User: The target is a winged helix-turn-helix transcriptional regulator from Acidobacteriaceae.

Target sequence: MTALPELPCACMSARRLARILTRLYAEEMVGHMEPAQFGLLQMMEHMPLCTQAGLAHALCMDKTTVSRDIAVMKKRGWVEGGRGGLRVTPIGRRLLADTMPHWQRAQKRLRKALGDDGWQALFAAMRAVSYEASA

Starting nanobody, numbered sequentially: QVQLQESGGGLVQPGGSLRLSCAASGDVLSILGMGWYRQSPGKQRELVATIIIGYGTDHVYSVKGRFTISRENAKNAWYLQMNSLKPEDTGVYYCHAFDQDFKSSWGQGTQVTVSS

Here is the predicted structure of the unmutated complex.
């Protein structure tokens, strides 16, 4: 098996990491929901009456992508609401609960691979870059 | 694991103000969001205000305009400023946090009593 070459650009490396992580989580969550959907639903649970714009900002996601994902989840009955904000439905909550153990397994695999220091460094790096980008 | 400790509750007259404080210890780097809940006698615990840590800008939400949540990163602390207090605001106020696994941690609660 050929090892992945090291990339000279931090941006390219971060994008590759995001793709690898998305694949890891999707593998664990097969048959339930996509990692992006899980993230959006969880954020709605913790940001009551959030707007699509608020979610897009919080997740650094394109507004059009968030709007499309919300529309799909509304059609599936997982999400409801509009002008006054978005909510997760009882159906959506049951699906989150069913998916949680699978998502947690992906979390545990990643934490084991990174170790405690690596895990915290990942989130610290995101905070540092986010502060710099917002200046 | 995250441990939370509230302070700042007490007795206040209607129209008065209180500032609640929450100090976090333990695995504080894992905290993704923080907030305040309250429980009035005979009612369910309800959200009062929350902060979700964002990339660049935090996402702040408060159920009432009279209540403002803020945080202080250097001290791993967040606050609830409560103004124009009314008797209906009486209850036990709980500090809340959730981590990168969406696991909640709760303080023991601090009593706020608004009485004429």
């Amino acid at each position: 098996m050929t090892a992945l070459p090291e990339l000279p650009c931090a941006c390219m490396s971060a994008r590759r990491l995001a793709r690898i992580l998305t694949r890891l989580y999707a593998e664990e969550m097969v048959g339930h929901m996509e990692p992006a959907q899980f993230g959006l639903l969880q954020m709605m649970e913790h940001m009551p009456l959030c707007t699509q714009a608020g979610l897009a900002h919080a997740l650094c996601m394109d507004k059009t992508t968030v709007s499309r994902d919300i529309a799909v989840m509304k059609k599936r009955g997982w999400v409801e609401g509009g002008r006054g904000g978005l909510r997760v439905t009882p159906i959506g909550r049951r699906l989150l609960a069913d998916t949680m153990p699978h998502w947690q397994r992906a979390q545990k695999r990643l934490r084991k691979a990174l170790g405690d220091d690596g895990w915290q460094a990942l989130f610290a790096a995101m905070r540092a870059v986010s502060y710099e980008a917002s200046a | 694991q995250v441990q939370l400790q509230e302070s700042g509750g007490g007795l206040v007259q209607p129209g008065g103000s209180l500032r609640l404080s929450c100090a976090a210890s333990g695995d504080v780097l894992s905290i993704l969001g923080m907030g305040w809940y309250r429980q009035s006698p005979g009612k369910q615990r309800e959200l009062v205000a929350t902060i979700i840590i964002g990339y660049g800008t935090d996402h702040v939400y408060s159920v009432k305009g009279r209540f403002t949540i803020s945080r202080e990163n250097a001290k791993n602390a967040w606050y609830l400023q409560m103004n124009s207090l009314k008797p209906e605001d009486t209850g036990v106020y709980y500090c809340h946090a959730f981590d990168q696994d969406f696991k909640s941690s709760w303080g023991q609660g601090t009593q706020v009593t608004v009485s004429s």

Model: All structures and binding effects discussed here are computed predictions rather than experimental measurements.

User: What does the first step, Leu29Phe in the binder's CDR1, do?

Model: Predicted binding is unchanged. Leu29 only grazes target Gln120 and Arg127. Phe29 rests against both, reaches target Phe123 and forms a backbone hydrogen bond to Arg127. The added contact brings no clear benefit, so the starting design remains the baseline.

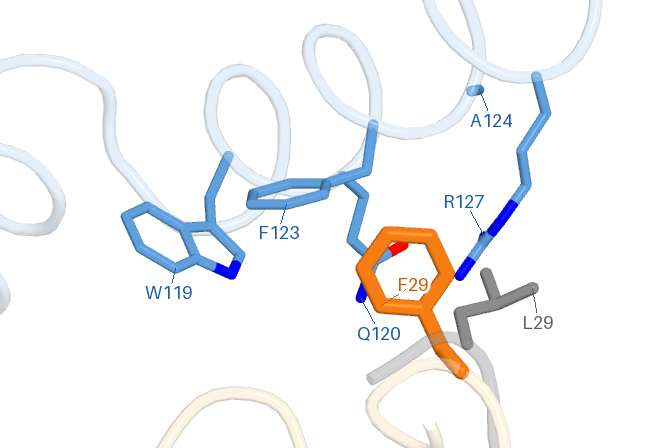
Leu29Phe near target Gln120, Phe123 and Arg127, with the old side chain gray, the new one orange and target residues blue. Only one of the repeated predictions is pictured each time, with dashes for its possible hydrogen bonds; some don't hold up in repeat predictions, and the text doesn't count them.

User: What about Tyr55Arg in CDR2?

Model: The modelled interaction gets weaker. Tyr55 lies against target Cys60, Met126 and Ser130, whereas with arginine the binder cannot be placed reliably. A flexible, charged chain is probably a poor substitute for a ring on this uncharged patch. Tyr55 stays.

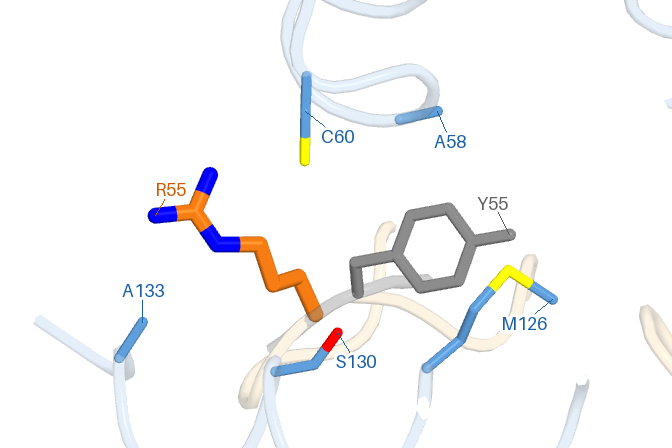
Tyr55Arg near target Cys60, Met126 and Ser130.

User: And Ile31Thr in CDR1, with Gln100Glu and Asp101Gly in CDR3?

Model: Together they give a predicted loss and are dropped. Ile31 has no stable contact, but Gln100 hydrogen-bonds to target Trp119, makes a backbone hydrogen bond to Gln107 and touches Phe123. Asp101 hydrogen-bonds to target Gln107 and forms a salt bridge with Arg111. The variant has no dependable binding geometry. Disrupting this polar network may be the cause, though no single replacement can be blamed.

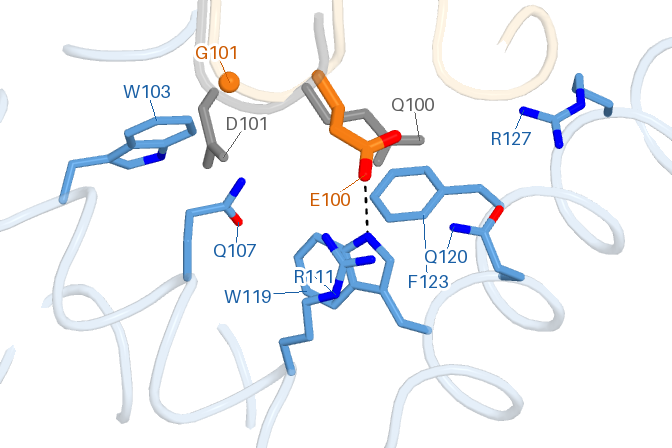
Gln100Glu and Asp101Gly near target Gln107, Arg111, Trp119 and Phe123.

User: How does Gln100Leu fare alone?

Model: It is predicted to be damaging, and the binder's placement is again uncertain. Leucine cannot make glutamine's side-chain hydrogen bond to target Trp119, and its shape may fit poorly, but there are no reliable new contacts to judge from. The baseline keeps Gln100.

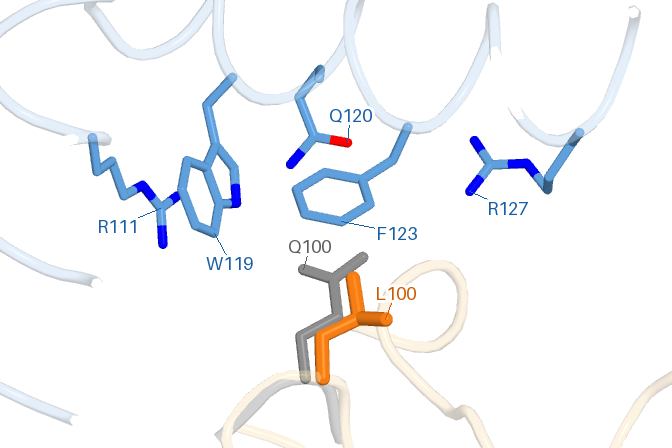
Gln100Leu near target Arg111, Trp119 and Phe123.

User: What happens with Phe102Trp in CDR3?

Model: Predicted binding is improved, making this the new baseline. Phe102 sits against target Phe38, Gln42, His46 and Trp103. Tryptophan trades Phe38 for Met43 and keeps the rest, so its broader ring may fill this helical site better. Elsewhere, binder Tyr55 moves from target Cys60 to Arg127 and binder Tyr61 gains target Leu49, while binder Ile52 and His59 lose target His46 and His57, respectively.

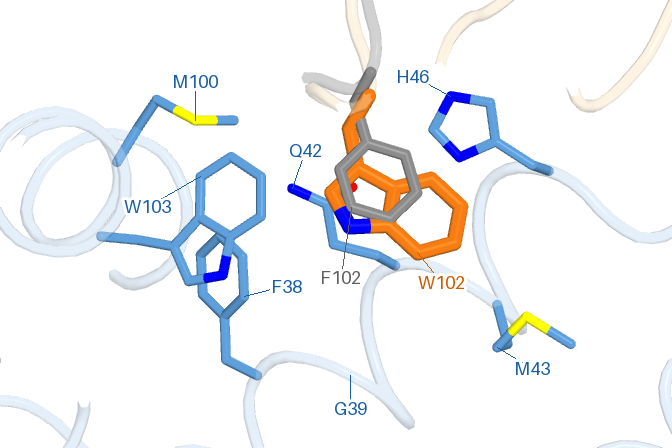
Phe102Trp among target Phe38, Gln42, Met43, His46 and Trp103.

User: Next is Thr57Pro in CDR2, with Gln100Ile.

Model: Predicted binding is reduced, so neither is kept. Binder position 57 has no stable contact before or after. Ile100 keeps the backbone hydrogen bond to target Gln107, but merely rests against Trp119 instead of hydrogen-bonding to it, and loses Phe123. Binder Thr50 also leaves target Pro48, although binder His59 and Trp102 gain target Ala58 and Phe38. Either the altered CDR3 contacts or proline's backbone constraint could be responsible.

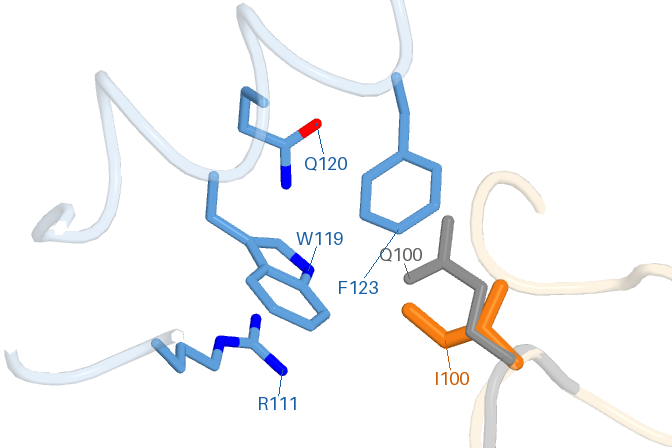
Gln100Ile near target Arg111, Trp119 and Phe123.

User: What does Leu32Val in CDR1 do?

Model: It brings a predicted gain and joins the baseline. Neither side chain touches the target consistently, and binder Leu47 even loses its contact with target Pro48. The contacts do not explain this result.

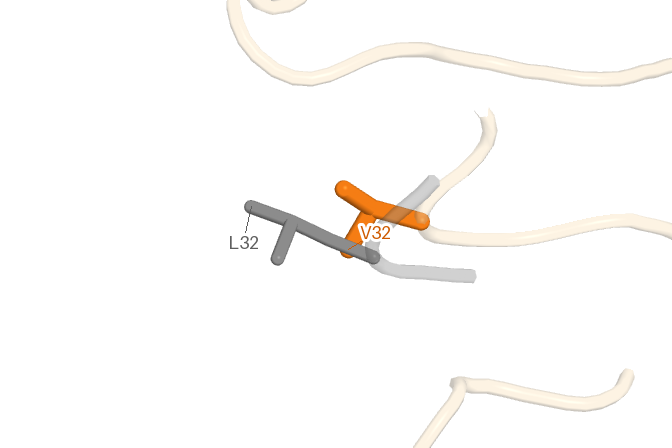
Leu32Val, with no target residue close enough to be drawn.

User: How about Leu29Trp with Gln100Val?

Model: The modelled interaction gets stronger, and both are carried forward. In the baseline, Leu29 has no stable contact. Trp29 lies against target Trp119, Gln120 and Phe123, with a backbone hydrogen bond to Arg127. Val100 gives up the hydrogen bond that Gln100 by now makes to target Arg111, touches Phe123 and retains the backbone bond to Gln107. The two plausibly form a shared nonpolar surface around target Phe123, but the credit cannot be divided.

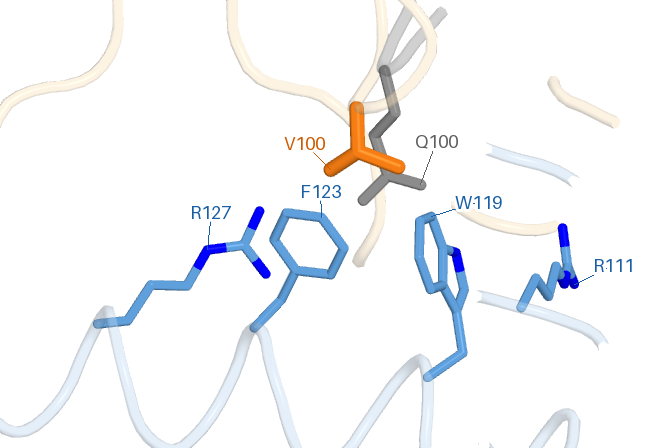
Gln100Val near target Arg111, Trp119 and Phe123.

User: And Ser30Thr in CDR1?

Model: It is predicted to be tolerated, with no clear gain. Both side chains only brush target Arg127, so the extra methyl group seems to have little to engage. Ser30 stays.

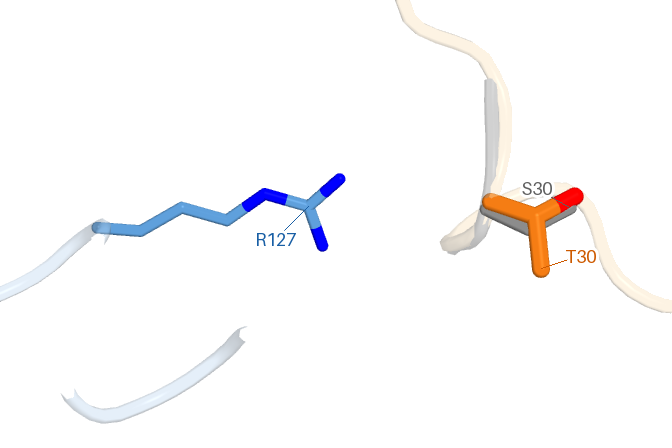
Ser30Thr beside target Arg127.

User: What comes of Thr50Asn in CDR2?

Model: Predicted binding is essentially unchanged. Thr50 rests on target Pro48, while Asn50 instead hydrogen-bonds to the backbone of target His46. This looks like an even trade, and the baseline keeps threonine.

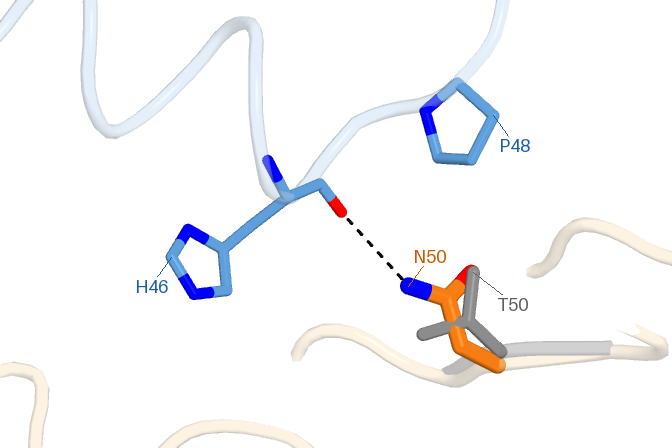
Thr50Asn near target His46 and Pro48.

User: What about Trp29Glu?

Model: There is a large predicted loss. Glu29 holds none of tryptophan's contacts with target Trp119, Gln120 and Phe123, nor the backbone bond to Arg127. A smaller, charged side chain probably cannot cover this aromatic patch, even with an arginine nearby. Trp29 is retained.

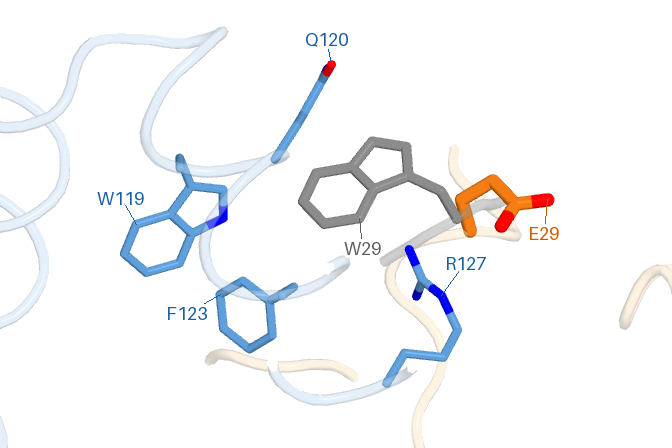
Trp29Glu near target Trp119, Gln120, Phe123 and Arg127.

User: How do Thr50Asn, Ile51Leu and Ile52Leu fare together in CDR2?

Model: The combination is predicted to be advantageous and becomes the baseline. Position 50 shifts from target Pro48 to Met47, which Leu51 also grazes where Ile51 had no stable contact. Leu52 exchanges target His46 for Met43 while keeping Met47. In the binder's framework, Leu47 gains target Leu49, and Tyr61 moves from target Pro48 to Met47 and Cys50.

The binder appears to fit better around the two methionines, whose flexible, nonpolar chains suit leucine. Thr50Asn alone was neutral, so the gain probably needs at least one of the leucines.

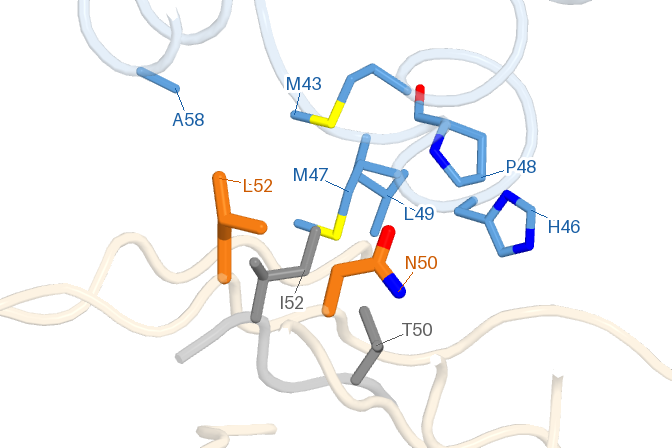
Ile52Leu and Thr50Asn near target Met43, His46, Met47 and Pro48.

User: What does Ser30Gln do?

Model: The modelled interaction stays about the same. Despite its longer reach, glutamine only skims target Arg127, just as serine does. It is not adopted.

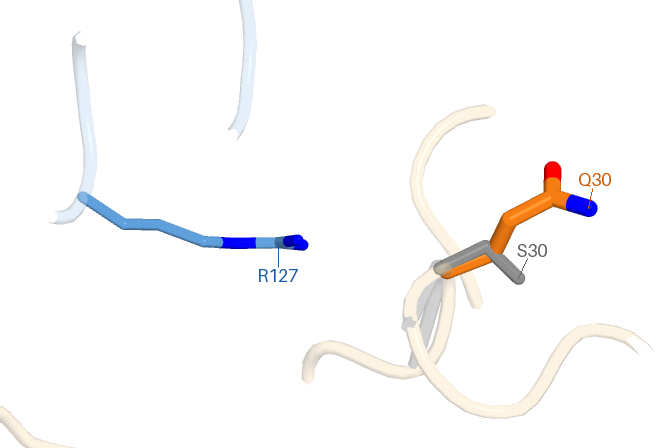
Ser30Gln beside target Arg127.

User: And Ile31Met, Leu52Arg and Tyr55Phe together?

Model: Predicted binding is sharply reduced, and all three are discarded. Position 31 grazes target Arg127 either way. Arg52 keeps target Met47 but loses Met43. Phe55 retains target Ser130 and the backbone hydrogen bond to Ser134, but loses Arg127 and Tyr131. Binder Asn50 and Tyr61 slip from target Met47 to Pro48, and binder Leu47 loses target Leu49. A charge beside the methionines is a plausible cause, though this step does not isolate it.

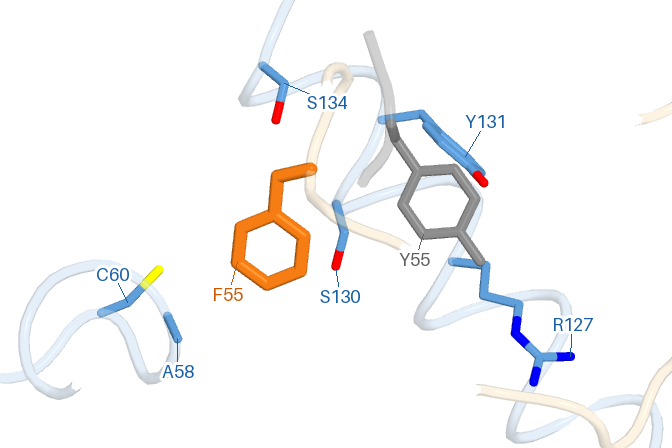
Tyr55Phe near target Arg127, Ser130, Tyr131 and Ser134.

User: What happens with Asp101Trp?

Model: The modelled interaction gets weaker, so Asp101 stays. Aspartate hydrogen-bonds to target Gln107, whereas tryptophan lies against target Gln107, Lys108 and Trp119 without that bond. The added bulk apparently does not make up for losing a polar partner, and an acid may better suit a site near target Lys108 and Arg111.

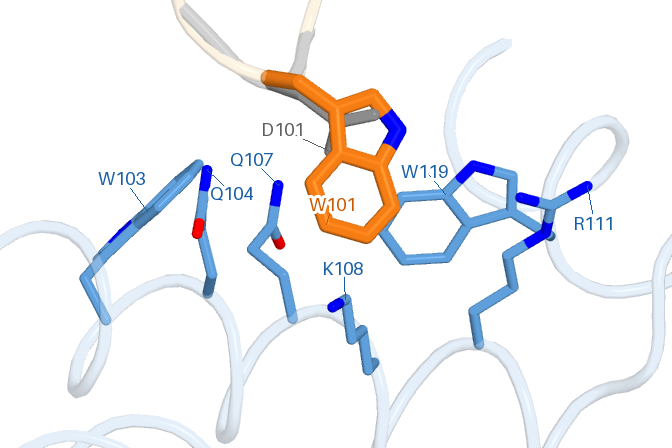
Asp101Trp near target Gln107, Lys108, Arg111 and Trp119.

User: How about Ser30Val?

Model: The predicted effect is neutral, and the baseline stands. Valine, like serine, makes only glancing contact with target Arg127, suggesting that polarity matters little at this peripheral position.

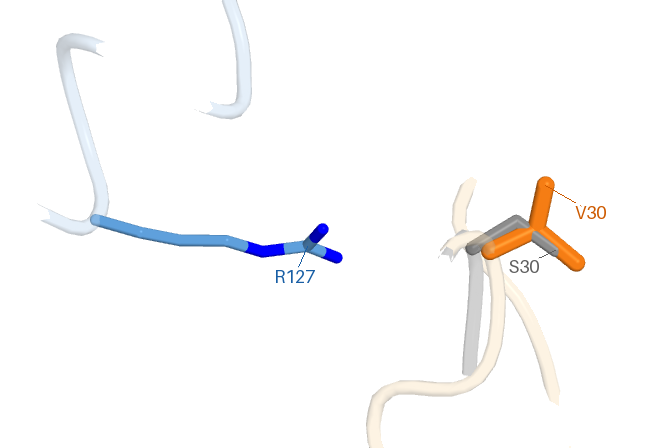
Ser30Val beside target Arg127.

User: What of Trp29Arg with Asn50Thr?

Model: The pair is predicted to be severely damaging and is not kept. Arg29 loses all of tryptophan's stable contacts, and Thr50 only brushes target His46 and Met47, where Asn50 sat against Met47. Binder Leu52 also loses target Met43, and binder Tyr61 loses target Met47 and Cys50. The resemblance to Trp29Glu suggests that losing the ring is costly, but position 50 may contribute too.

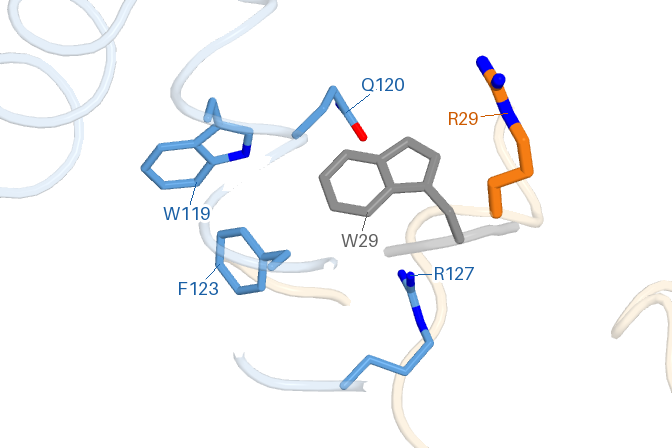
Trp29Arg near target Trp119, Gln120, Phe123 and Arg127.

User: And Tyr55Phe by itself?

Model: Predicted binding is unchanged, and Tyr55 stays. Phenylalanine preserves the contacts with target Arg127, Ser130 and Tyr131 and the backbone bond to Ser134, so the hydroxyl seems dispensable. The earlier large loss therefore probably involves Leu52Arg or Ile31Met.

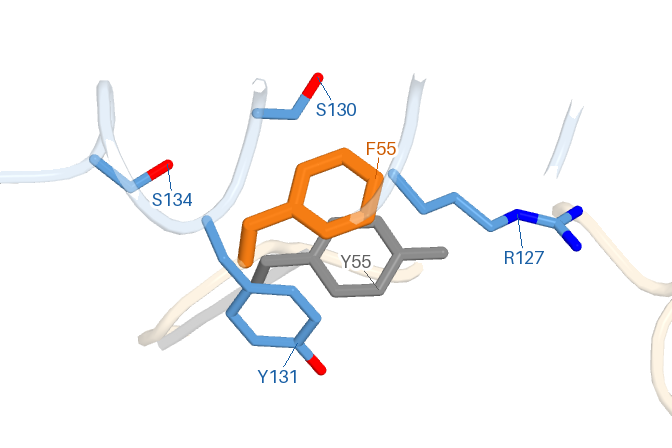
Tyr55Phe near target Arg127, Ser130, Tyr131 and Ser134.

User: Which design is best overall, and what does this target want from a binder?

Model: The best carries Leu29Trp, Leu32Val, Thr50Asn, Ile51Leu, Ile52Leu, Gln100Val and Phe102Trp. Its predicted binding is greatly improved over the start, and its interface is modelled with confidence.

Final sequence: QVQLQESGGGLVQPGGSLRLSCAASGDVWSIVGMGWYRQSPGKQRELVANLLIGYGTDHVYSVKGRFTISRENAKNAWYLQMNSLKPEDTGVYYCHAFDVDWKSSWGQGTQVTVSS

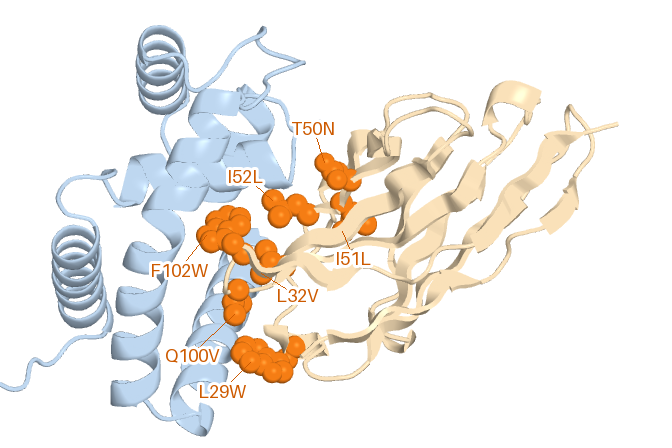
The final complex, with the target pale blue, the binder pale orange and side chains that differ from the start as orange spheres.

The predictions favor aromatic rings at three binder positions: Trp29 against target Trp119 and Phe123, Trp102 against target Gln42, Met43, His46 and Trp103, and tyrosine or phenylalanine at 55 beside target Arg127, Ser130 and Tyr131.

Around target Met43 and Met47 and the adjoining loop, they favor a mostly nonpolar surface, with binder Leu52 supported by Asn50, Leu51, Phe98 and framework Leu47 and Tyr61. Near target Gln107, they favor the hydrogen-bonding Asp101, with a compact Val100 when it accompanies Trp29. Val32 is preferred for reasons the contacts do not reveal, and position 30 accepts every replacement tried.

The predictions argue against charged side chains at binder positions 29 and 55, and less certainly at 52. They also disfavor tryptophan at 101 and leucine at 100, with isoleucine there in doubt. Added bulk appears useful only where it fits the target's surface without sacrificing an important polar contact.